# Antibody side-chain swaps against a DUF1801 protein

The target is a DUF1801 domain-containing protein from Methanococcoides.

Target sequence: MEDEKQNIFNGLRFILSSYVPPLSVKIDESRRYDIYGTKPVQIGRTKKKDMFFAFIIIQKYHVGFYFSPIYTHKDRFDDATEELLHLLKGKSCFHIKRFNAAVFEDIRQLMDKGIKIYEEEGWV

Starting antibody Fv, numbered sequentially along each chain: VH: QVQLVQSGAEVKKPGASVKVSCKASGYTFILYEDSWVRQAPGQGLEWMGVIITGFKARYAQKLQGRVTMTTDTSTSTAYMELRSLRSDDTAVYYCARLDPSRKVVWGQGTTVTVSS VL: DIQMTQSPSSLSASVGDRVTITCRASEDIYSVLSWYQQKPGKAPKLLIYAASKLQTGVPSRFSGSGSGTDFTLTISSLQPEDFATYYCQQRSSYRTFGQGTKLEIK

This is the structural model for those sequences.
């Protein structure tokens, strides 16, 4: 239902926005919210102006939470619960279909770990 | 319909502290964002910081170390405390709340005057 | 911090005029910009978010445009109730207001 997805999105946006700063926002719209690191990065020979951190987007059947740290530093997330990992589709996208306080707390924990990783890397 | 009601005007001396409250009425959300904004006489708006329910507050860089923002969810009240007051802290202090529906509601403002 | 500079600082216009106010960011803020209206003795009111999206209940004579560092608020046909000070605010990194533009009705 579109109303439930909007409620999920709004809740996730509040969680993500609590990390601005040190992250910065590139998109802040009713159906999409994108946050990035703030410092130049070099990965191998590739140089980037800043590093993608996360975004949330309302999709047809779910709200997508795309979370870069779980892809870039997969070994740092070995303690993720089976419930949380069940939501993970592909390399870095969580599909969220219901407003769920336990899932929102798990996402808060991901965000806390992710921001520490980006600080360690000098990406924020 | 949501209203934010702020505490009354304050007169303070330099070096003191002030704590302004902002009470919401009309509904209760579990998750919301409260920002604090001040406006010195004849001047523009200055963002001071933000606090989201259950998270640490984030402050404007120039105020870091002098300001504390908290919430009391049991009374639906936000607080802003500014310490080590100076004459240039004289301003009207506003709270603003963004709720999950993207509505923004402002308090009526609290005048804080810092004079010796 | 990202600096926001508005132009002009003040202007006078007549009812019915088209009014344009600009806002420049010191660095790229994409489209993460809001416009506020503030009348004397009142709290600000949100007009536009995401550079161009009209807030619910705001008259359609208000519009916003721009991205990157340069942004414009336009009032297509000025009304007497539009006498106010207008502020832009970036929300990309922290939240920074411009210094304001005072609009006076002739």
């Amino acid at each position: 239902m579109e109303d439930e997805k909007q409620n999920i999105f709004n809740g996730l946006r509040f969680i993500l926005s609590s990390y601005v700063p040190p992250l910065s926002v590139k998109i802040d719209e009713s159906r999409r919210y994108d946050i990035y690191g703030t410092k130049p990065v070099q990965i191998g020979r590739t140089k980037k102006k800043d590093m993608f951190f996360a975004f949330i987007i309302i999709q047809k059947y779910h709200v997508g939470f795309y979370f870069s740290p779980i892809y870039t530093h997969k070994d740092r997330f070995d303690d993720a619960t089976e419930e949380l990992l069940h939501l993970l589709k592909g390399k870095s996208c969580f599909h969220i279909k219901r407003f769920n306080a336990a899932v929102f707390e798990d996402i808060r924990q991901l965000m806390d770990k992710g921001i520490k990783i980006y600080e360690e890397e000098g990406w924020v | 319909q949501v209203q934010l009601v702020q505490s009354g005007a304050e007169v303070k001396k330099p070096g003191a502290s002030v704590k302004v409250s902002c009470k919401a009425s009309g509904y209760t959300f579990i998750l919301y964002e409260d920002s604090w904004v001040r406006q010195a006489p004849g001047q523009g708006l200055e963002w001071m910081g933000v606090i989201i329910t259950g998270f640490k507050a984030r402050y404007a860089q120039k105020l870091q170390g002098r300001v504390t923002m908290t919430t009391d969810t049991s009374t639906s009240t936000a607080y802003m405390e500014l310490r080590s007051l100076r004459s240039d802290d004289t301003a009207v202090y506003y709270c603003a709340r963004l709720d999950p529906s993207r509505k923004v509601v402002w308090g009526q403002g609290t005048t804080v005057t810092v004079s010796s | 911090d990202i600096q926001m500079t508005q132009s002009p600082s003040s202007l006078s216009a007549s009812v019915g005029d088209r009014v344009t106010i600009t806002c420049r960011a010191s660095e790229d803020i994409y489209s993460v910009l809001s416009w506020y209206q503030q009348k004397p003795g009142k709290a600000p009111k949100l007009l536009i978010y995401a550079a161009s999206k009209l807030q619910t209940g705001v008259p359609s004579r208000f519009s916003g445009s721009g991205s990157g560092t340069d942004f414009t608020l336009t009032i297509s046909s000025l009304q007497p109730e539009d006498f106010a000070t207008y502020y832009c605010q970036q929300r990309s990194s922290y939240r920074t207001f411009g210094q304001g533009t005072k609009l006076e009705i002739k």

All structures and binding outcomes described here came from a structure prediction model, not from measurement.

## 1. Light Ser92Tyr

Light Ser92Tyr was predicted to weaken binding. In CDR-L3, serine had hydrogen-bonded to the backbone of target Val25. Tyrosine kept the backbone-to-backbone bond, packed against target Ser24 and Val25, and bonded to Ser24. However, heavy Gly54 lost its bond to target Arg108 and heavy Leu98 left target Phe14, which may have outweighed the new contacts. The starting antibody remained the parent sequence.

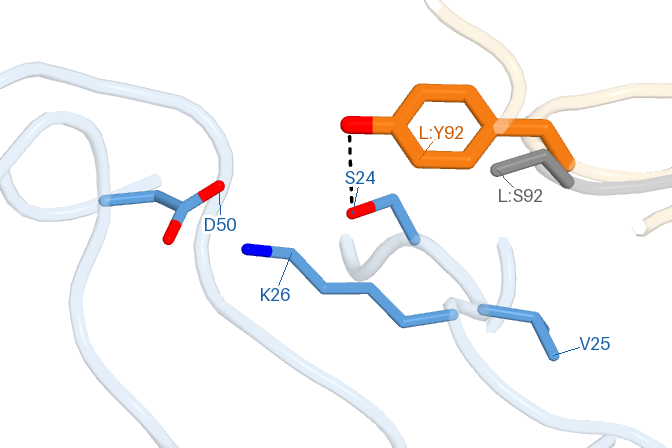
Light Ser92Tyr near target Ser24, Val25, Lys26 and Asp50, with the old side chain gray, the new one orange and target residues blue. In every panel, a dashed line is a polar contact in that particular model; the text goes by what most predictions agree on, which may be fewer bonds.

## 2. Heavy Glu33Thr

Heavy Glu33Thr brought a large predicted loss. The CDR-H1 glutamate had packed against target Phe14. With the shorter, uncharged threonine, the model could not place the antibody confidently, leaving the cause unclear. The swap was dropped.

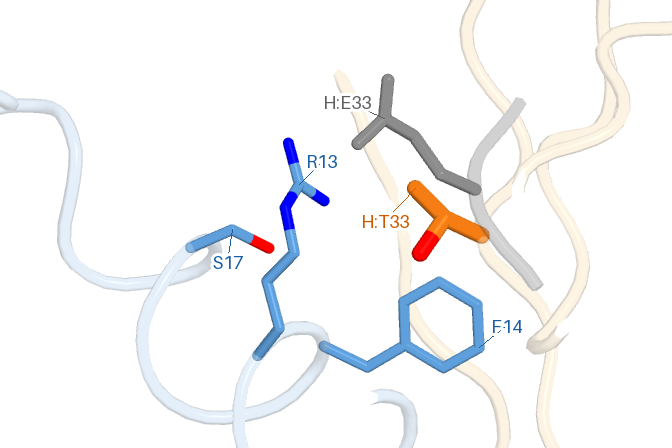
Heavy Glu33Thr beside target Arg13, Phe14 and Ser17.

## 3. Heavy Leu31Phe + heavy Pro100Asp + light Tyr30Asp

Predicted affinity decreased sharply with these three swaps. Heavy Leu31 had contacted target Gly11 and Phe14, heavy Pro100 target Asn10 and Phe14, and light Tyr30 target Lys26. Replacing two packing rings with charged aspartates may have been costly, but no reliable pose emerged and no single swap could be blamed. None was kept.

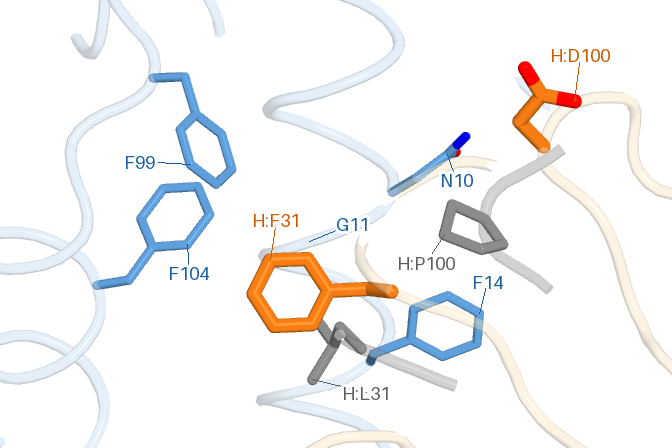
Heavy Leu31Phe and Pro100Asp with target Asn10, Gly11, Phe14, Phe99 and Phe104.

## 4. Heavy Asp99Leu

The heavy Asp99Leu variant was predicted to bind far more weakly and was discarded. This CDR-H3 aspartate had only grazed target Phe14, and the variant's placement was uncertain. Contacts did not explain the loss, though aspartate may have helped shape the loop.

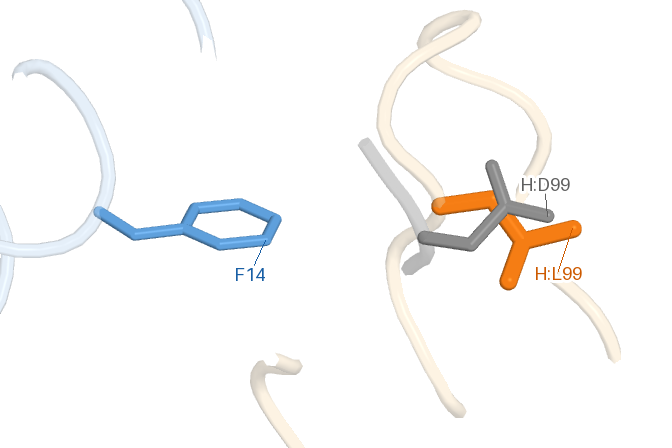
Heavy Asp99Leu near target Phe14, with the variant laid onto the earlier design's pose.

## 5. Heavy Pro100Ala

Heavy Pro100Ala gave a predicted loss. Alanine preserved the packing and backbone hydrogen bond with target Asn10 but no longer reached target Phe14, and the bond from heavy Gly54 to target Arg108 disappeared. Proline's ring probably supplied both nonpolar contact and stiffness in CDR-H3, and it stayed.

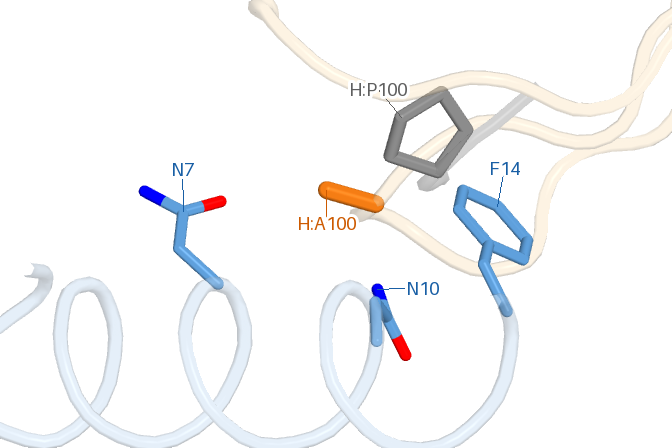
Heavy Pro100Ala with target Asn7, Asn10 and Phe14.

## 6. Heavy Leu31Phe

On its own, heavy Leu31Phe was predicted to weaken binding. Leucine had rested on target Gly11 and Phe14. Phenylalanine is also hydrophobic, but it yielded no trustworthy pose from which to read a cause. The parent sequence was unchanged.

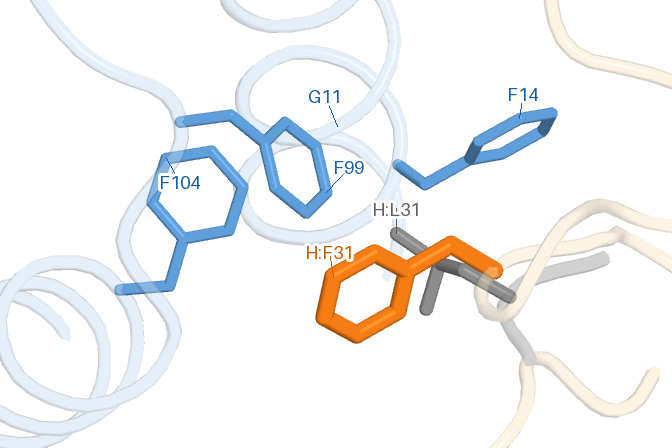
Heavy Leu31Phe among target Gly11, Phe14, Phe99 and Phe104.

## 7. Heavy Ile52Leu

Heavy Ile52Leu produced a large predicted gain. The CDR-H2 isoleucine had packed against target Phe14, Ser17 and Ser18, whereas leucine contacted only Phe14. The antibody shifted: heavy Glu33 formed a salt bridge with target Arg13, and heavy Leu31 reached target Asn10 and Phe99, while contacts with target Arg108 were lost. Removing isoleucine's branch next to the backbone may have allowed a better overall fit. This variant became the parent sequence.

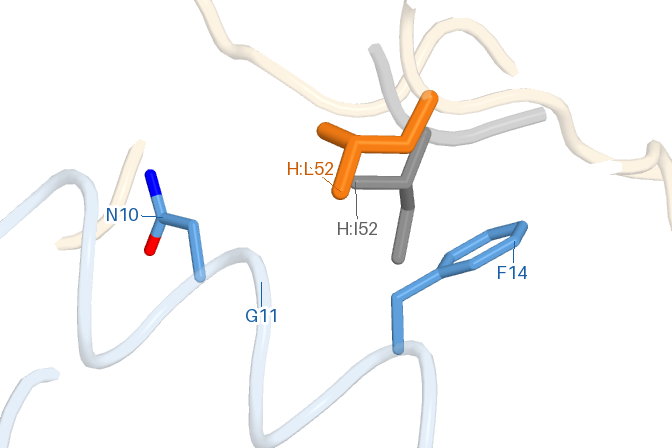
Heavy Ile52Leu with target Asn10, Gly11 and Phe14, the old binder laid onto the new pose.

## 8. Heavy Leu31Gln + heavy Glu33Ala + heavy Phe55Leu

Together these swaps were predicted to weaken binding greatly. Gln31 lost leucine's packing and backbone bond, and Ala33 could not form the salt bridge to target Arg13. Phe55 had lain against target Gly11, Phe14, Ile15 and Phe104, but Leu55 packed only on target Arg108. The loss probably reflected these combined withdrawals, and the set was dropped.

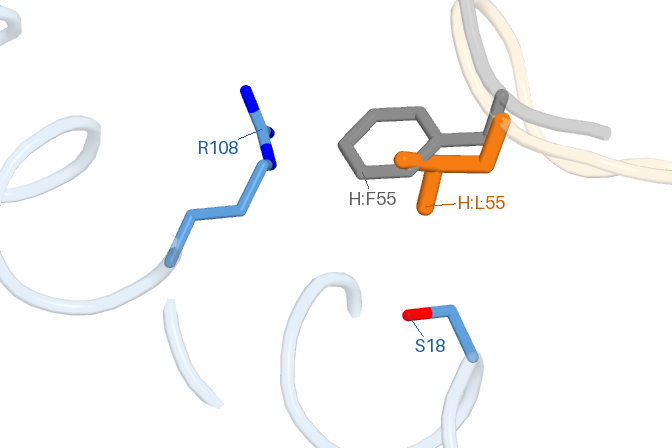
Heavy Phe55Leu near target Ser18 and Arg108, the old binder laid onto the new pose.

## 9. Heavy Leu52Asn + light Ser92Tyr + light Ser93Thr

Predicted affinity increased with this combination, which became the parent sequence. Where leucine had only packed on target Phe14, the amide of heavy Asn52 allowed hydrogen bonds to that residue's backbone and to target Ser17 and Ser18. Light Tyr92 added packing on target Ser24 and Val25 and a bond to Ser24. Light Thr93, replacing a serine with little contact, packed on Ser24 and bonded to the backbone of target Leu23.

The pose shifted again, restoring the bond from heavy Gly54 to target Arg108 and breaking heavy Glu33's salt bridge. Tyr92 had been a predicted loss alone, so its value may have depended on its surroundings, or the other swaps may have supplied the gain.

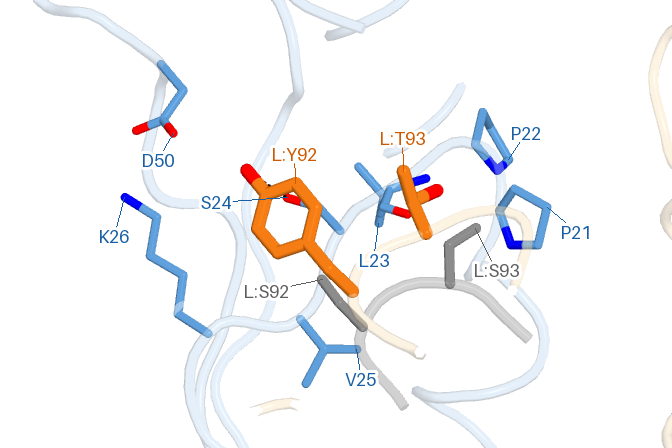
Light Ser92Tyr and Ser93Thr along target Pro21 through Lys26, with target Asp50.

## 10. Heavy Asn52His + heavy Phe55Trp + light Tyr30Trp

These three swaps led to a large predicted loss, and none was retained. Heavy His52 still bonded to target Phe14, Ser17 and Ser18, but heavy Trp55 lost target Tyr19, and light Trp30 packed on target Lys26 without tyrosine's hydrogen bond. Heavy Gly54 and Arg58 also lost bonds, suggesting that the larger rings disturbed the fit of CDR-H2.

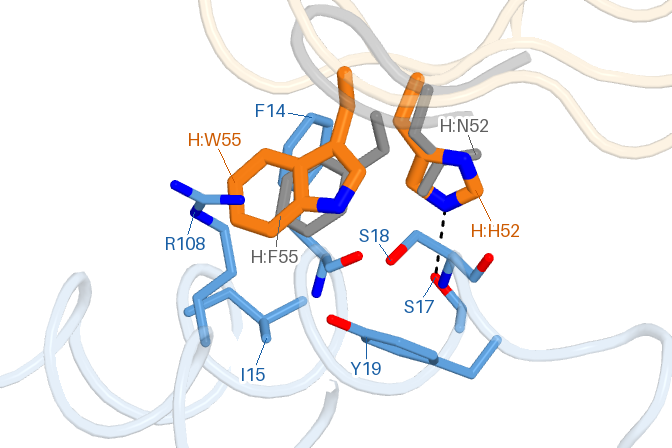
Heavy Phe55Trp and Asn52His against target Phe14, Ile15, Ser17, Ser18, Tyr19 and Arg108.

## 11. Light Tyr94Ile

With light Tyr94Ile, the antibody was predicted to bind more weakly. Both residues packed on target Pro21, but heavy Arg58 lost its bond to the backbone of target Ser18, and light Thr93 left target Leu23 and Ser24. Aromatic rings stack well on proline, so tyrosine may have seated this region better. It was retained.

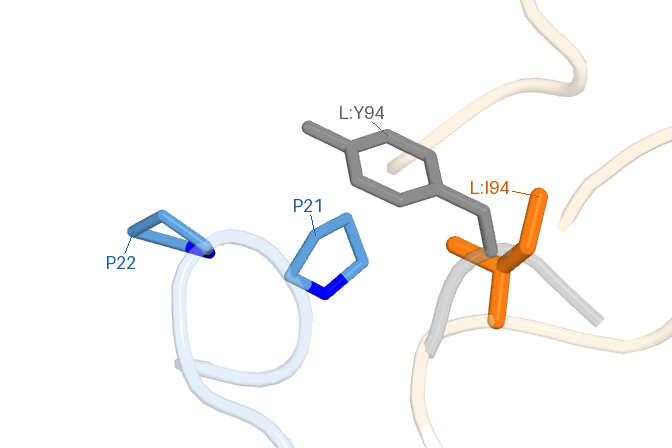
Light Tyr94Ile beside target Pro21 and Pro22.

## 12. Heavy Val50Leu + heavy Thr53Ser + light Ala50Leu

Predicted affinity decreased steeply for this variant, which was set aside. The original residues had only brushed target Val20, Phe14 and Asp28, respectively, and the new complex could not be modelled with confidence. The leucines may have crowded the antibody's own loops, but the contacts offered no explanation.

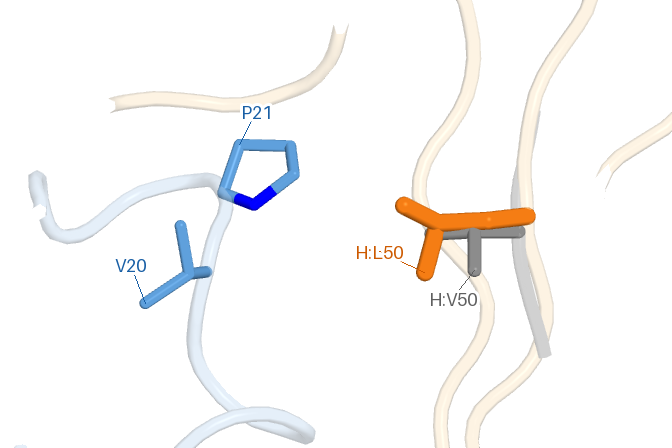
Heavy Val50Leu near target Val20 and Pro21, with the variant laid onto the earlier design's pose.

## 13. Heavy Leu31Gly + heavy Arg102Asp + light Val32Trp

These swaps left predicted binding about the same. Light Trp32 extended valine's packing from target Val25 and Lys26 to Ile27 and Asp28 and added hydrogen bonds to the target backbone. Meanwhile, heavy Gly31 gave up packing on target Phe14. Heavy Asp102 lost arginine's salt bridge to target Asp28, along with its unfavorable closeness to target Arg13. Gains and losses may have cancelled, and the parent sequence stood.

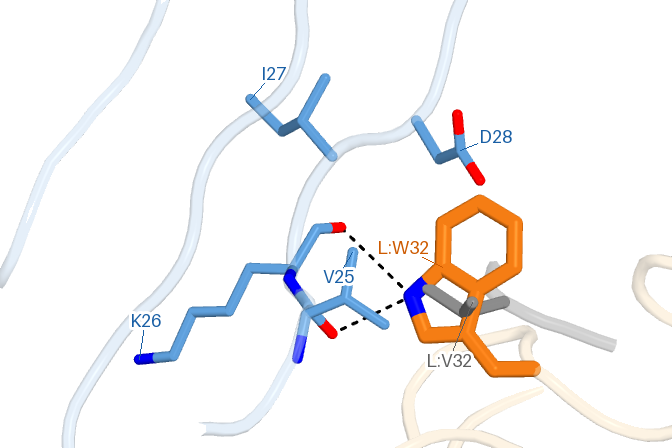
Light Val32Trp along target Val25, Lys26, Ile27 and Asp28.

## 14. Heavy Asn52Asp + heavy Arg58Tyr + light Thr93Gly

A large predicted loss followed these swaps, and they were discarded. Heavy Arg58 had bonded to the backbone of target Ser17, Ser18 and Val20, heavy Asn52 to that of target Phe14, and light Thr93 to that of target Leu23. No dependable pose was found. Backbone carbonyls need hydrogen-bond donors, so removing several of these was a plausible cause.

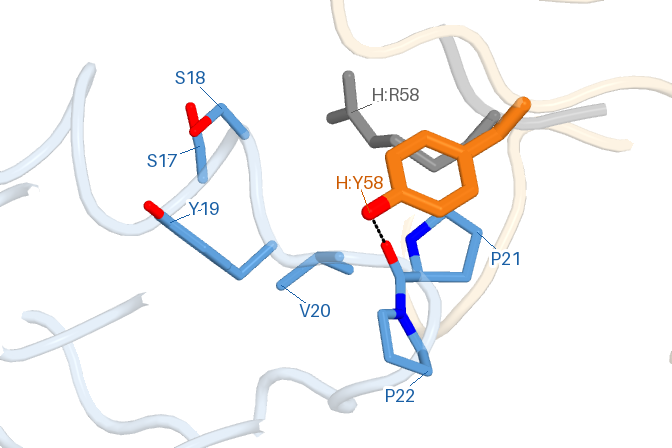
Heavy Arg58Tyr beside target Ser17 through Pro22.

## 15. Heavy Glu33Tyr + heavy Phe55Leu + light Tyr92Ser

This variant was predicted to bind more weakly and was not kept. Heavy Tyr33 bonded to target Arg13 and Phe14, where glutamate had made little contact. However, heavy Leu55 lost phenylalanine's packing on target Ile15, Tyr19 and Arg108, and light Ser92 lost contact with target Ser24. The reduced coverage may have outweighed the new bonds.

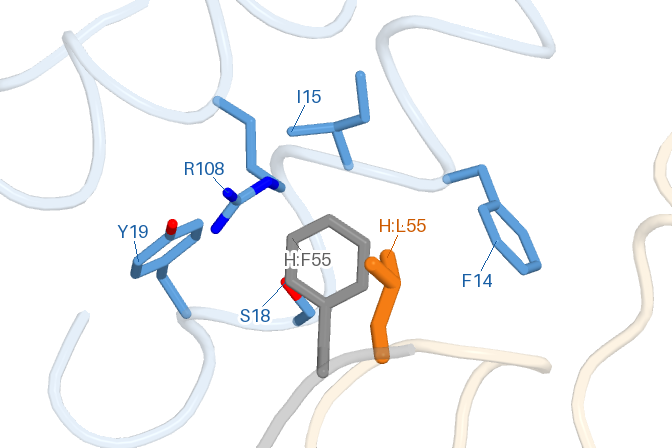
Heavy Phe55Leu with target Phe14, Ile15, Ser18, Tyr19 and Arg108.

## 16. Heavy Leu31Tyr + heavy Thr53Ile + light Tyr92Thr

Predicted affinity was essentially unchanged by these swaps, so the parent sequence stayed. Heavy Tyr31 spread beyond target Phe14 to Gly11, Phe99 and Phe104, and heavy Ile53 packed on Phe14, which threonine had scarcely reached. Light Thr92 kept only the backbone bond to target Val25. Extra heavy-chain packing may have offset the light chain's loss.

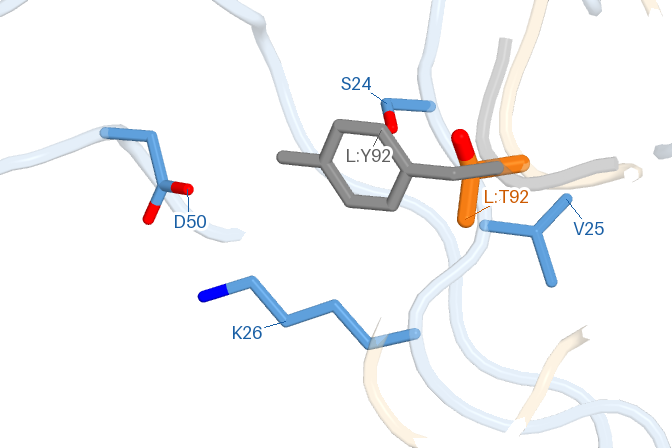
Light Tyr92Thr near target Ser24, Val25, Lys26 and Asp50.

## 17. Heavy Glu33Thr + heavy Arg102Gly + light Arg91Leu

This trio was predicted to strengthen binding and became the parent sequence. Heavy position 33 and light position 91 made only marginal contact before and after. Heavy Gly102 made no lasting contact, giving up the salt bridge to target Asp28 but removing a positive charge near target Arg13.

No new contact explained the gain, though losing two arginines may have eased repulsion. Thr33 had been a large predicted loss in the starting antibody, so its effect appeared to depend on the surrounding sequence.

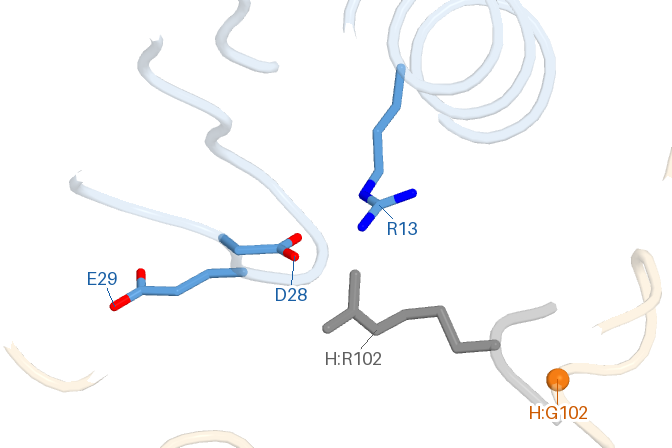
Heavy Arg102Gly near target Arg13, Asp28 and Glu29.

## The best design and what the target wants

The best design came from variant 17. It carried heavy Glu33Thr + Ile52Asn + Arg102Gly and light Arg91Leu + Ser92Tyr + Ser93Thr. It was predicted to bind far more tightly than the starting antibody, with a confidently modelled interface.

Final sequence: VH: QVQLVQSGAEVKKPGASVKVSCKASGYTFILYTDSWVRQAPGQGLEWMGVINTGFKARYAQKLQGRVTMTTDTSTSTAYMELRSLRSDDTAVYYCARLDPSGKVVWGQGTTVTVSS VL: DIQMTQSPSSLSASVGDRVTITCRASEDIYSVLSWYQQKPGKAPKLLIYAASKLQTGVPSRFSGSGSGTDFTLTISSLQPEDFATYYCQQLYTYRTFGQGTKLEIK

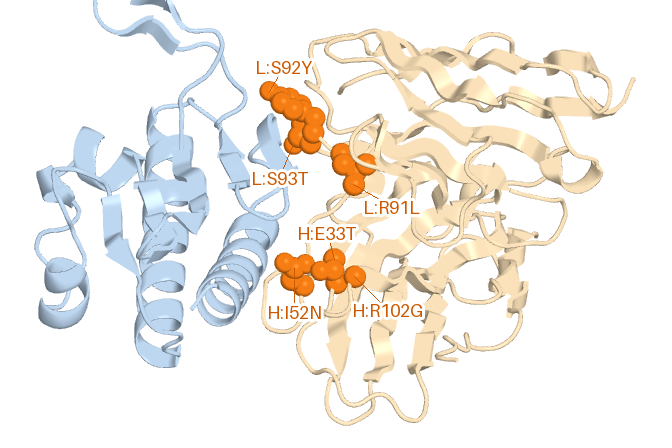
The final complex, with the target pale blue, the binder pale orange and side chains that differ from the start shown as orange spheres.

On the target helix around Phe14, the predictions favored nonpolar packing combined with hydrogen-bond donors. Heavy Leu31 and Phe55 covered Phe14, and Phe55 also reached target Ile15, Ser18 and Arg108. The small, neutral heavy Asn52 bonded to target Phe14 and Ser17, heavy Arg58 to the backbone of target Ser18, and the backbone of heavy Gly54 to Arg108.

Along target Pro21 to Lys26, the predictions favored aromatic rings and backbone bonds. Heavy Trp47 and light Tyr94 packed on Pro21, and light Thr93 and Tyr92 bonded to the backbone of target Leu23 and Val25. Light Tyr30 and Val32 flanked target Lys26. Neither salt bridge, to target Arg13 or Asp28, was needed in the best design.

The predictions argued against replacing heavy Asp99 with leucine, heavy Pro100 with alanine or light Tyr94 with isoleucine. Changes to heavy Phe55, heavy Arg58 and light Tyr30 also accompanied predicted losses, though only in combinations. Above all, the predictions favored a good fit across both chains, since extra contacts at one position often came with lost contacts elsewhere.